The binder covers a helical face of a YCII-related domain-containing protein from Actinomycetes. Along this face, acidic side chains flank a hydrophobic patch, and a short stretch of strand lies at one edge. The binder is a nanobody (VHH).

Target sequence: MFVVLLQYTAPESEIDAQLVDHYEWVTQHYDAGDFIAAGHRHPRSGAVIIARAMSRGRLDAILATDPFALHKLVRYEVIEFQALRTIPELAKYADPLTPAAHK

Starting nanobody sequence: QLQLVESGGGLVQAGGSLRLSCTASGSVDFMGWFRQGPGKEREFVAYINLDSGSIYYADSVKGRFTISRDNAKNTLYLQMNSLKSEDTAVYYCAALNFSRPFIPVWGKGTRVTVSS

A model of the two together, with the target as the first chain:
């Protein structure tokens, strides 16, 4: 799974001008099954997207079509993690088990 | 359910004026105007952020278009002056409620045609 952190690097007025298109982009990828969750950071400094497991290249391609990326309004930080345990409602997003890294 | 009803579109001569209206049926925190010209992608025109009070315009309409709001009627206006043929588009109202993030509401659109 991925945690994608968006940090605003532009004035709020420029962010807000792209907000509707950005939300539609999020919804498109949520409906396609690429995104599991999305929301605002507190305090307002950006957003967080939880994406399902995929190749990093595919994730980067998806992020490159974000209206915020197209207008150079944000910086992304991408954290990949192995979802070894989830609540039952998210079990279909859990990663396959891998050998333990430490004993 | 939040709904948006637009009005005020029509045919107008270049250099003329129109006023678009958008009435929201419920609570909104952000309202904006967008447009889609023939064979073009939808583009931002102007917004008002009702939470912060901020108003902002796309460069292509700055100085010609004015956004305003009647809070009592829950209605957003777009006054369009000095219209050009390139302003020909379907104009859409959009709104956000920040209590329900990532779910924009759109109106059906109102057509503006600017003739030479």
């Amino acid at each position: 799974m991925f945690v994608v952190l968006l940090q605003y690097t532009a004035p709020e007025s420029e962010i807000d001008a792209q907000l509707v298109d950005h939300y539609e982009w999020v919804t498109q990828h949520y409906d396609a099954g690429d995104f599991i969750a999305a929301g605002h950071r507190h305090p307002r400094s950006g957003a967080v997207i939880i994406a399902r497991a995929m190749s990093r290249g595919r994730l980067d391609a998806i992020l490159a079509t974000d209206p915020f990326a197209l207008h150079k309004l944000v910086r992304y930080e991408v954290i990949e993690f192995q979802a070894l345990r989830t609540i039952p409602e998210l079990a279909k997003y859990a990663d396959p088990l891998t050998p333990a890294a430490h004993k | 359910q939040l709904q948006l009803v637009e009005s005020g579109g029509g045919l107008v001569q270049a250099g003329g004026s129109l006023r678009l209206s958008c009435t929201a049926s419920g609570s909104v925190d952000f309202m904006g105007w967008f447009r889609q010209g023939p064979g073009k992608e939808r583009e931002f025109v102007a917004y008002i952020n009702l939470d912060s009070g901020s108003i902002y315009y796309a460069d292509s309409v700055k100085g010609r278009f004015t956004i305003s709001r009647d809070n009592a009627k829950n209605t957003l206006y777009l006054q369009m002056n000095s219209l050009k043929s390139e302003d020909t588009a379907v104009y859409y109202c959009a709104a956000l409620n920040f209590s329900r993030p990532f779910i924009p509401v759109w109106g059906k659109g109102t057509r503006v045609t600017v003739s030479s």

Residues are numbered sequentially along each chain, without an antibody numbering scheme. All structures and binding outcomes here were computed, and none was measured.

In the starting model, binder Phe30, Phe34, Ala94, Leu96, Pro104 and Trp106 gathered around target Val20, while binder Arg42 formed salt bridges with target Asp21 and Glu24. Every mutation was made in the nanobody, and each mutant was compared with the parent sequence, meaning the best design up to that point.

The first mutant changed Tyr47 to Phe and Phe98 to Lys. Tyr47 had hydrogen-bonded to the backbone of target Ser13 and rested against target Asp16 and Ala17, while Phe98 grazed target Leu19. With these mutations, the predicted hold of the binder on the target loosened. No reliable bound arrangement emerged. Either the missing hydroxyl or a charge placed beside a leucine could have been responsible.

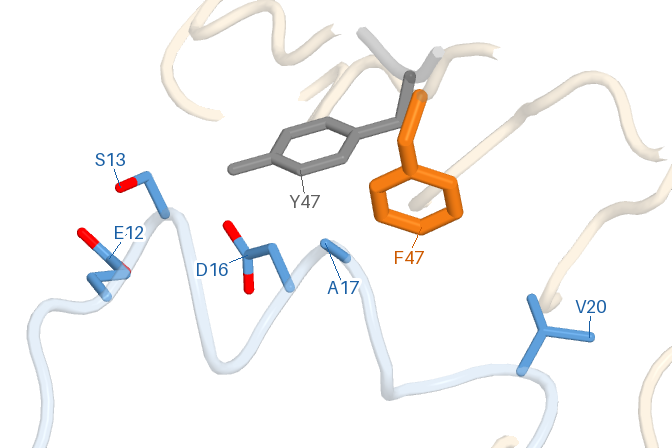
Tyr47 to Phe near target Ser13, Asp16 and Ala17, with the old side chain in gray, the new one in orange and target residues in blue. Only one of the repeated predictions is pictured each time, with dashes for its possible hydrogen bonds; the text counts only contacts that most of the models share.

The next mutant changed only Phe30 to Leu. The ring had lain against target Asp16 and Val20. As a result of this mutation, predicted affinity decreased sharply, and the nanobody could not be placed with confidence. Since leucine is also hydrophobic, the size and flat shape of the ring probably mattered here.

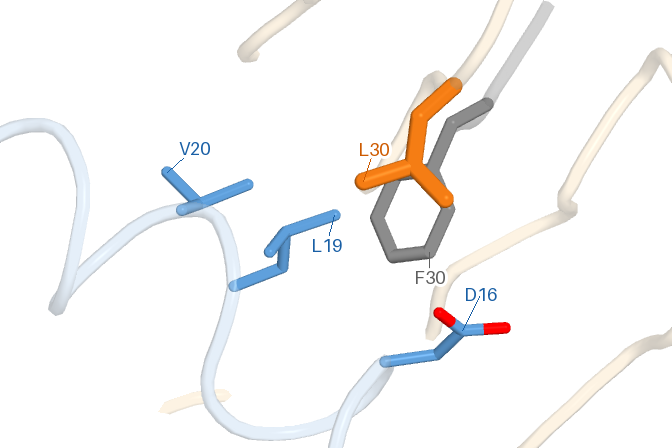
Phe30 to Leu beside target Asp16, Leu19 and Val20.

Phe30 to Gln, Tyr47 to Lys and Leu96 to Asn came together. Phe30 had touched target Asp16 and Val20, Tyr47 target Ser13, Asp16 and Ala17, and Leu96 target Leu19, Val20 and Tyr23. This mutant was expected to bind far less avidly than the parent sequence. Its position on the target was uncertain. Polar side chains presumably made a poor cover for the hydrophobic patch, although no single mutation could be blamed.

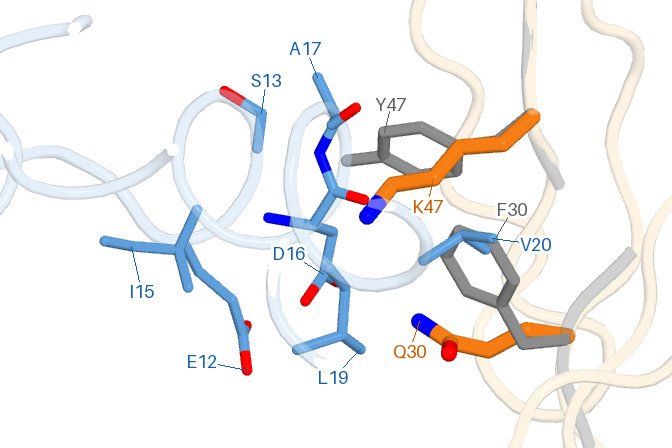
Tyr47 to Lys and Phe30 to Gln, overlaid on the parent's pose near target Ser13, Asp16, Ala17 and Val20.

Another mutant paired Tyr47 to Asn with Phe102 to Tyr. Tyr47 had met target Ser13, Asp16 and Ala17. Phe102 had lain against target Tyr23, Ala38 and Gly39, with its backbone hydrogen-bonded to target Thr27. With this pair, the modelled hold loosened greatly. There was no dependable complex to inspect. An added hydroxyl at binder position 102 may have been hard to accommodate, but its effect was not separated from that of Asn47.

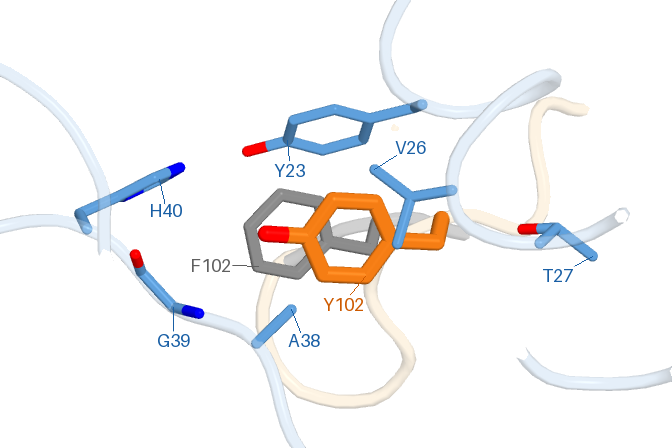
Phe102 to Tyr among target Tyr23, Val26, Thr27 and Ala38.

Phe30 to Leu was then combined with Pro101 to Gly and Phe102 to Lys. Phe30 had covered target Asp16 and Val20, Pro101 had brushed target His40, and the Phe102 ring had met target Tyr23, Ala38 and Gly39. As a result of these mutations, computed affinity fell steeply, and no convincing pose remained. Leu30 had been very costly by itself, so this result said little about the other two mutations.

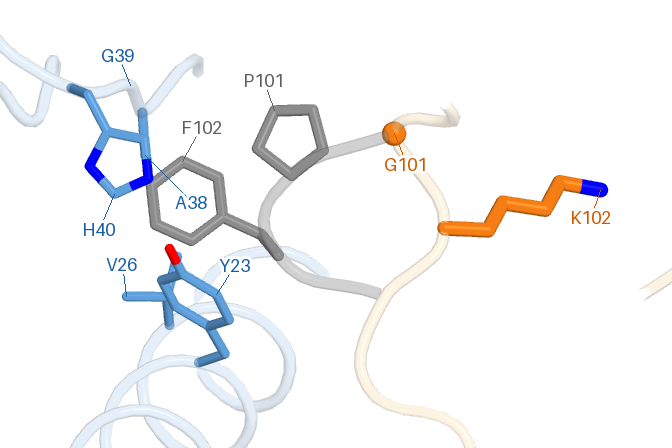
Phe102 to Lys and Pro101 to Gly, overlaid on the parent's pose near target Tyr23, Ala38 and His40.

The following mutant carried Tyr56 to Arg and Leu96 to Val. Tyr56 had leaned on target Ser13 and Ala17, and Leu96 on target Leu19, Val20 and Tyr23. It was predicted to bind less avidly than the parent sequence. Its contacts could not be assigned reliably. Valine may have been too short to reach across the patch, or arginine may have suited the start of the helix poorly.

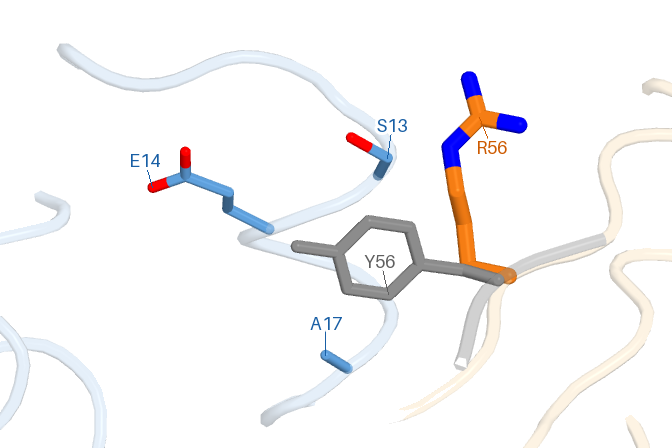
Tyr56 to Arg beside target Ser13, Glu14 and Ala17.

Phe102 to Met was tested alone, replacing the ring that lay against target Tyr23, Ala38 and Gly39. With this mutation, the predicted hold was essentially unchanged, and the parent sequence was retained. Met102 kept the contact with target Tyr23 and the backbone hydrogen bond to target Thr27, but gave up target Ala38 and Gly39. A long, flexible hydrophobic side chain could apparently stand in for the ring.

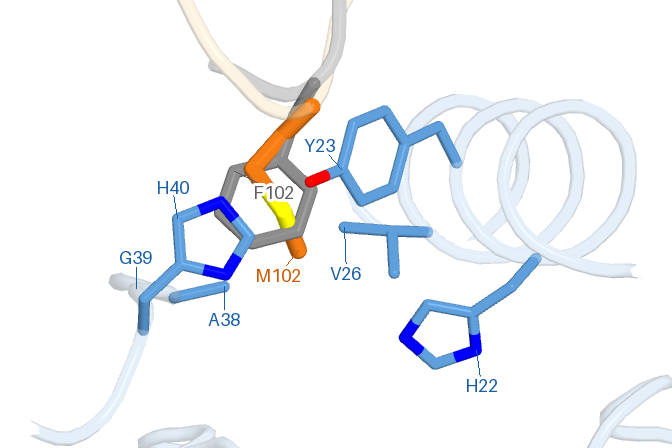
Phe102 to Met among target Tyr23, Val26, Ala38 and Gly39.

Next came Phe98 to Trp, at a position that had only just reached target Leu19. As a result of this mutation, predicted affinity increased, and the mutant became the parent sequence. Trp98 now sat firmly against target Leu19. The larger indole ring probably closed a gap and buried more hydrophobic surface.

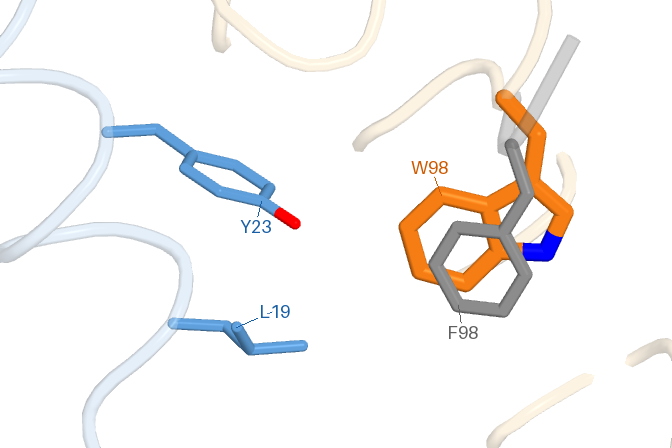
Phe98 to Trp beside target Leu19 and Tyr23.

On this background, Phe30 to Leu was joined by Arg100 to Gly and Pro104 to Leu. Phe30 had touched target Asp16 and Val20, Arg100 had no lasting contact, and Pro104 had touched target Val20, Tyr23 and Glu24. The mutant was expected to bind much less avidly than the parent sequence. It found no well-defined placement. Given its earlier behavior alone, Leu30 was the likeliest cause.

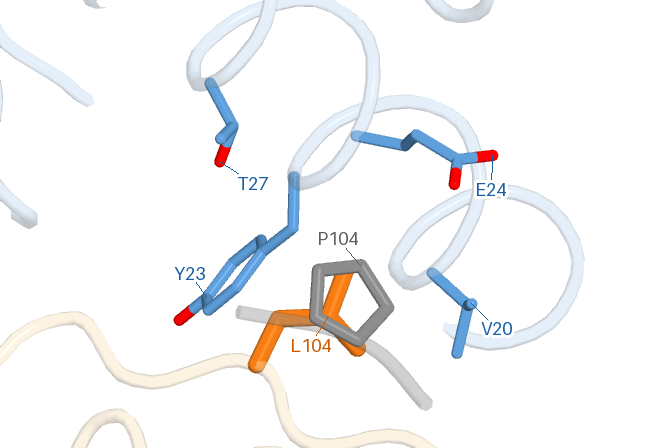
Pro104 to Leu near target Val20, Tyr23, Glu24 and Thr27.

Pro101 to Gly and Pro104 to Leu were then made as a pair. In this parent, Pro101 had no steady partner, while Pro104 rested on target Val20, Tyr23 and Glu24. With both prolines replaced, the modelled hold tightened, and both mutations were carried forward. Leu104 kept the same partners, but contacts shifted elsewhere. Binder Phe30 gained target Leu19, binder Trp98 gained target His40, and binder Asn49 hydrogen-bonded to target Asp16. Binder Phe102 lost target Ala38 and Gly39, along with its backbone bond to target Thr27. Proline restricts the backbone, so the pair may have let the loop settle differently. Both mutations had earlier appeared alongside Leu30, a reminder that a poor combination can contain useful parts.

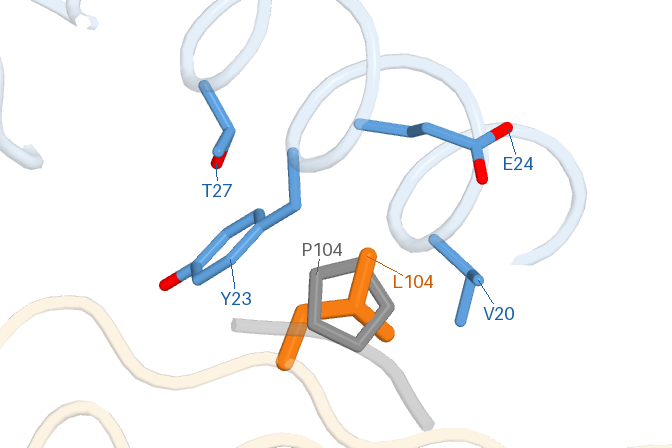
Pro104 to Leu, shown with target Val20, Tyr23, Glu24 and Thr27.

The next mutant combined Phe30 to Trp with Tyr56 to Arg. Phe30 had covered target Asp16, Leu19 and Val20, and Tyr56 target Ser13 and Ala17. As a result of these mutations, computed affinity decreased. Trp30 no longer touched target Leu19, and Arg56 traded the ring's packing for a hydrogen bond to the backbone of target Ser13. Binder Phe44 also lost target Ala17, and binder Ala94 lost target Val20. The bulkier ring may have wedged the surfaces apart, though Arg56 could have contributed.

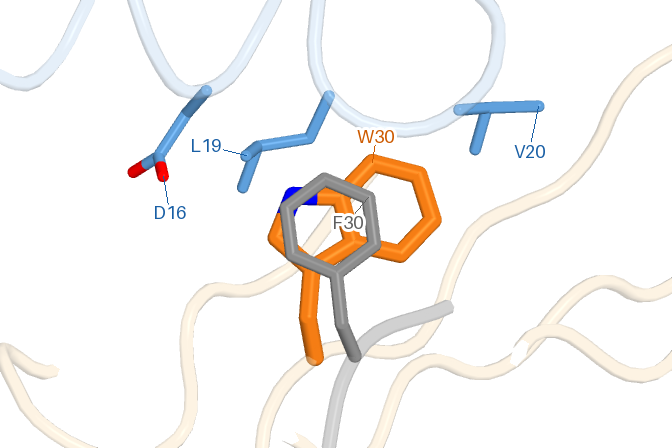
Phe30 to Trp beside target Asp16, Leu19 and Val20.

Asn49 to Phe, Tyr56 to Ser and Leu104 to Tyr followed. Asn49 had hydrogen-bonded to target Asp16, Tyr56 had touched target Ser13 and Ala17, and Leu104 had touched target Val20, Tyr23 and Glu24. This mutant was predicted to bind far less avidly than the parent sequence, and it gave no trustworthy complex. Phenylalanine cannot make the hydrogen bond that asparagine did, and Tyr104 may have crowded the helix, but the causes remained entangled.

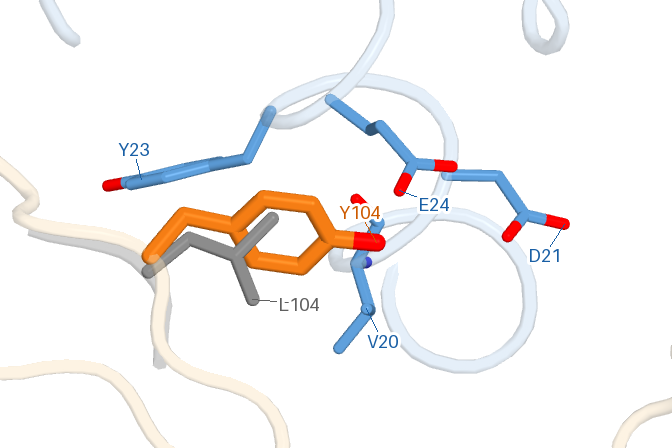
Leu104 to Tyr, overlaid on the parent's pose near target Val20, Asp21, Tyr23 and Glu24.

Another mutant carried Phe30 to Asn, Ser54 to Met and Ala94 to Val. Phe30 had lain over target Asp16, Leu19 and Val20, Ser54 had skimmed target Glu12, and Ala94 had abutted target Val20. With these mutations, the predicted hold loosened markedly, leaving the binding geometry unresolved. Losing the ring was a plausible cause, as was added bulk next to target Val20.

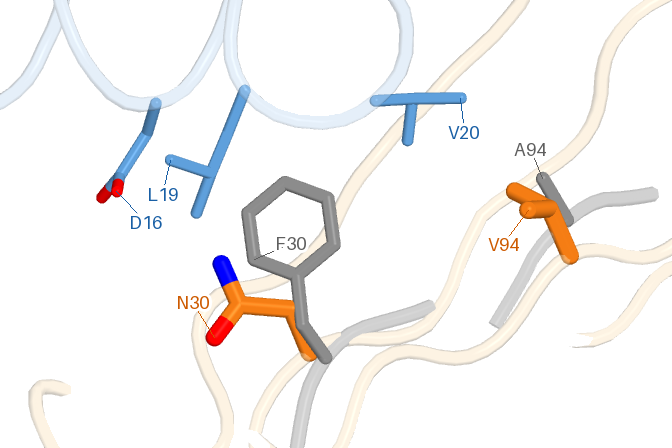
Phe30 to Asn and Ala94 to Val around target Asp16, Leu19 and Val20.

Tyr47 to Asn was then tried with Tyr56 to Val and Asn97 to Ser. In this parent, Tyr47 rested on target Asp16 and Ala17, Tyr56 rested on target Ser13 and Ala17, and Asn97 made no persistent contact. As a result of the three mutations, predicted affinity increased, and all entered the parent sequence. Asn47 hydrogen-bonded to the backbone of target Asp16, Val56 kept target Ser13, and binder Leu104 lost target Val20. Smaller side chains may have seated this end of the helix more comfortably, though none could be credited alone. Asn47 had fared differently beside Tyr102, which suggested that the earlier loss lay with that partner or with the different background.

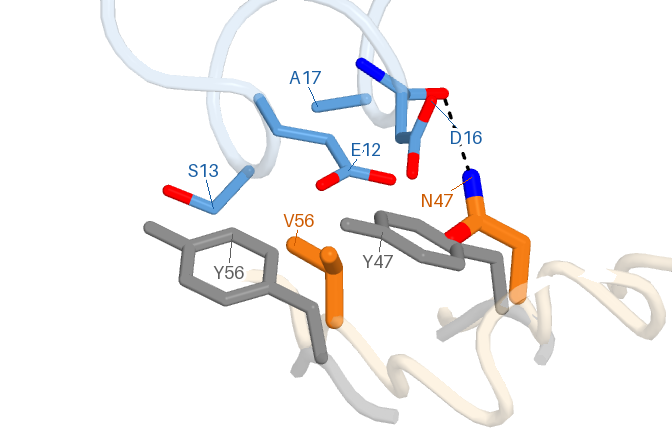
Tyr47 to Asn and Tyr56 to Val near target Glu12, Ser13, Asp16 and Ala17.

Ser54 to Asn was paired with Trp98 to Ile. Ser54 had lightly touched target Glu12 and Asp16, while Trp98 spanned target Leu19 and His40. The mutant was expected to bind far less avidly than the parent sequence. Asn54 gained a hydrogen bond to target Glu12, but Ile98 retained only target His40. The new bond probably could not make up for the lost packing against target Leu19.

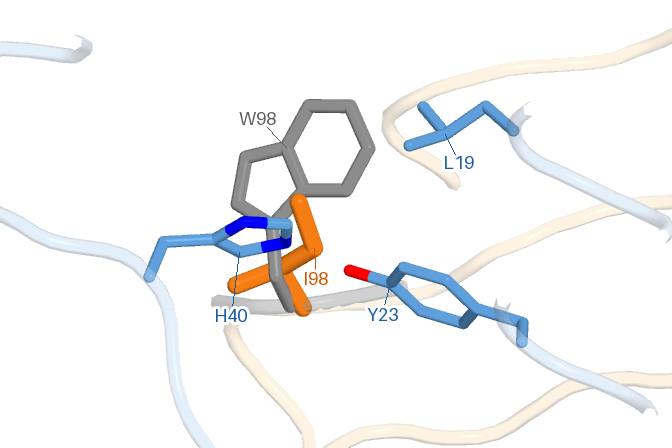
Trp98 to Ile among target Leu19, Tyr23 and His40.

Phe102 to Val was made alone, replacing a ring that now lay against target Tyr23 and Val26. With this mutation, the modelled hold loosened greatly. Val102 reached only target Tyr23, and binder Leu104 lost its own contact with that tyrosine. Since methionine had been tolerated in an earlier parent, this position seemed to need reach more than aromaticity.

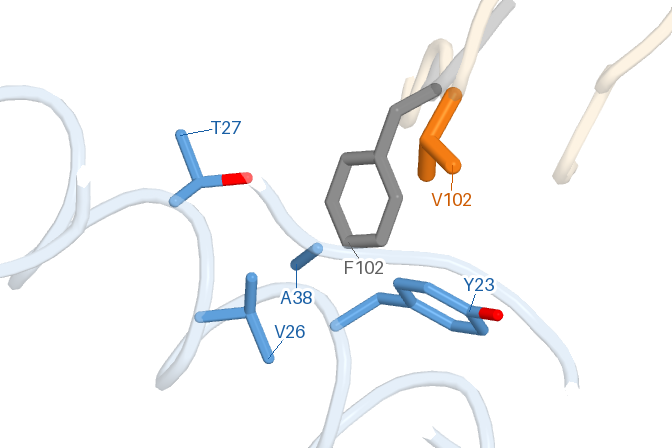
Phe102 to Val among target Tyr23, Val26, Thr27 and Ala38.

The best design overall carried Tyr47 to Asn, Tyr56 to Val, Asn97 to Ser, Phe98 to Trp, Pro101 to Gly and Pro104 to Leu. It was predicted to bind far better than the starting nanobody, although confidence in its modelled interface was only moderate.

Final nanobody sequence: QLQLVESGGGLVQAGGSLRLSCTASGSVDFMGWFRQGPGKEREFVANINLDSGSIVYADSVKGRFTISRDNAKNTLYLQMNSLKSEDTAVYYCAALSWSRGFILVWGKGTRVTVSS

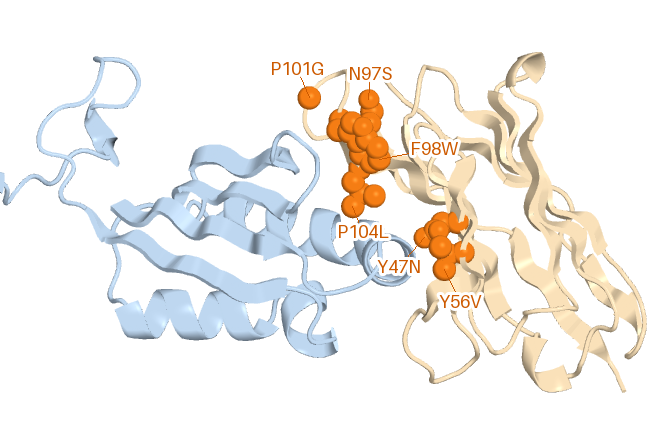
The whole final complex, with the target in pale blue, the binder in pale orange and side chains that differ from the start as orange spheres.

Taken together, the predictions favored a closely fitted hydrophobic cover over target Leu19, Val20 and Tyr23. On the binder, that meant phenylalanine at position 30, tryptophan at 98 to span target Leu19 and His40, and a long nonpolar side chain at 102. Binder Phe34, Ala94, Leu96 and Trp106 completed the cover, though none was tested alone, and Leu104 was favored together with Gly101.

Around this core, the best model met the acidic rim with polar groups. Binder Arg42, which was never varied, paired with target Asp21 and Glu24, and binder Ser52 hydrogen-bonded to target Glu12. Binder Asn47, favored as a set with Val56 and Ser97, bonded to the backbone of target Asp16. The predictions argued most directly against leucine at binder position 30 and valine at 102. They also disfavored every combination that put polar or charged side chains at positions 30, 96, 98 or 102, or added bulk at 30 or 94, close to target Val20.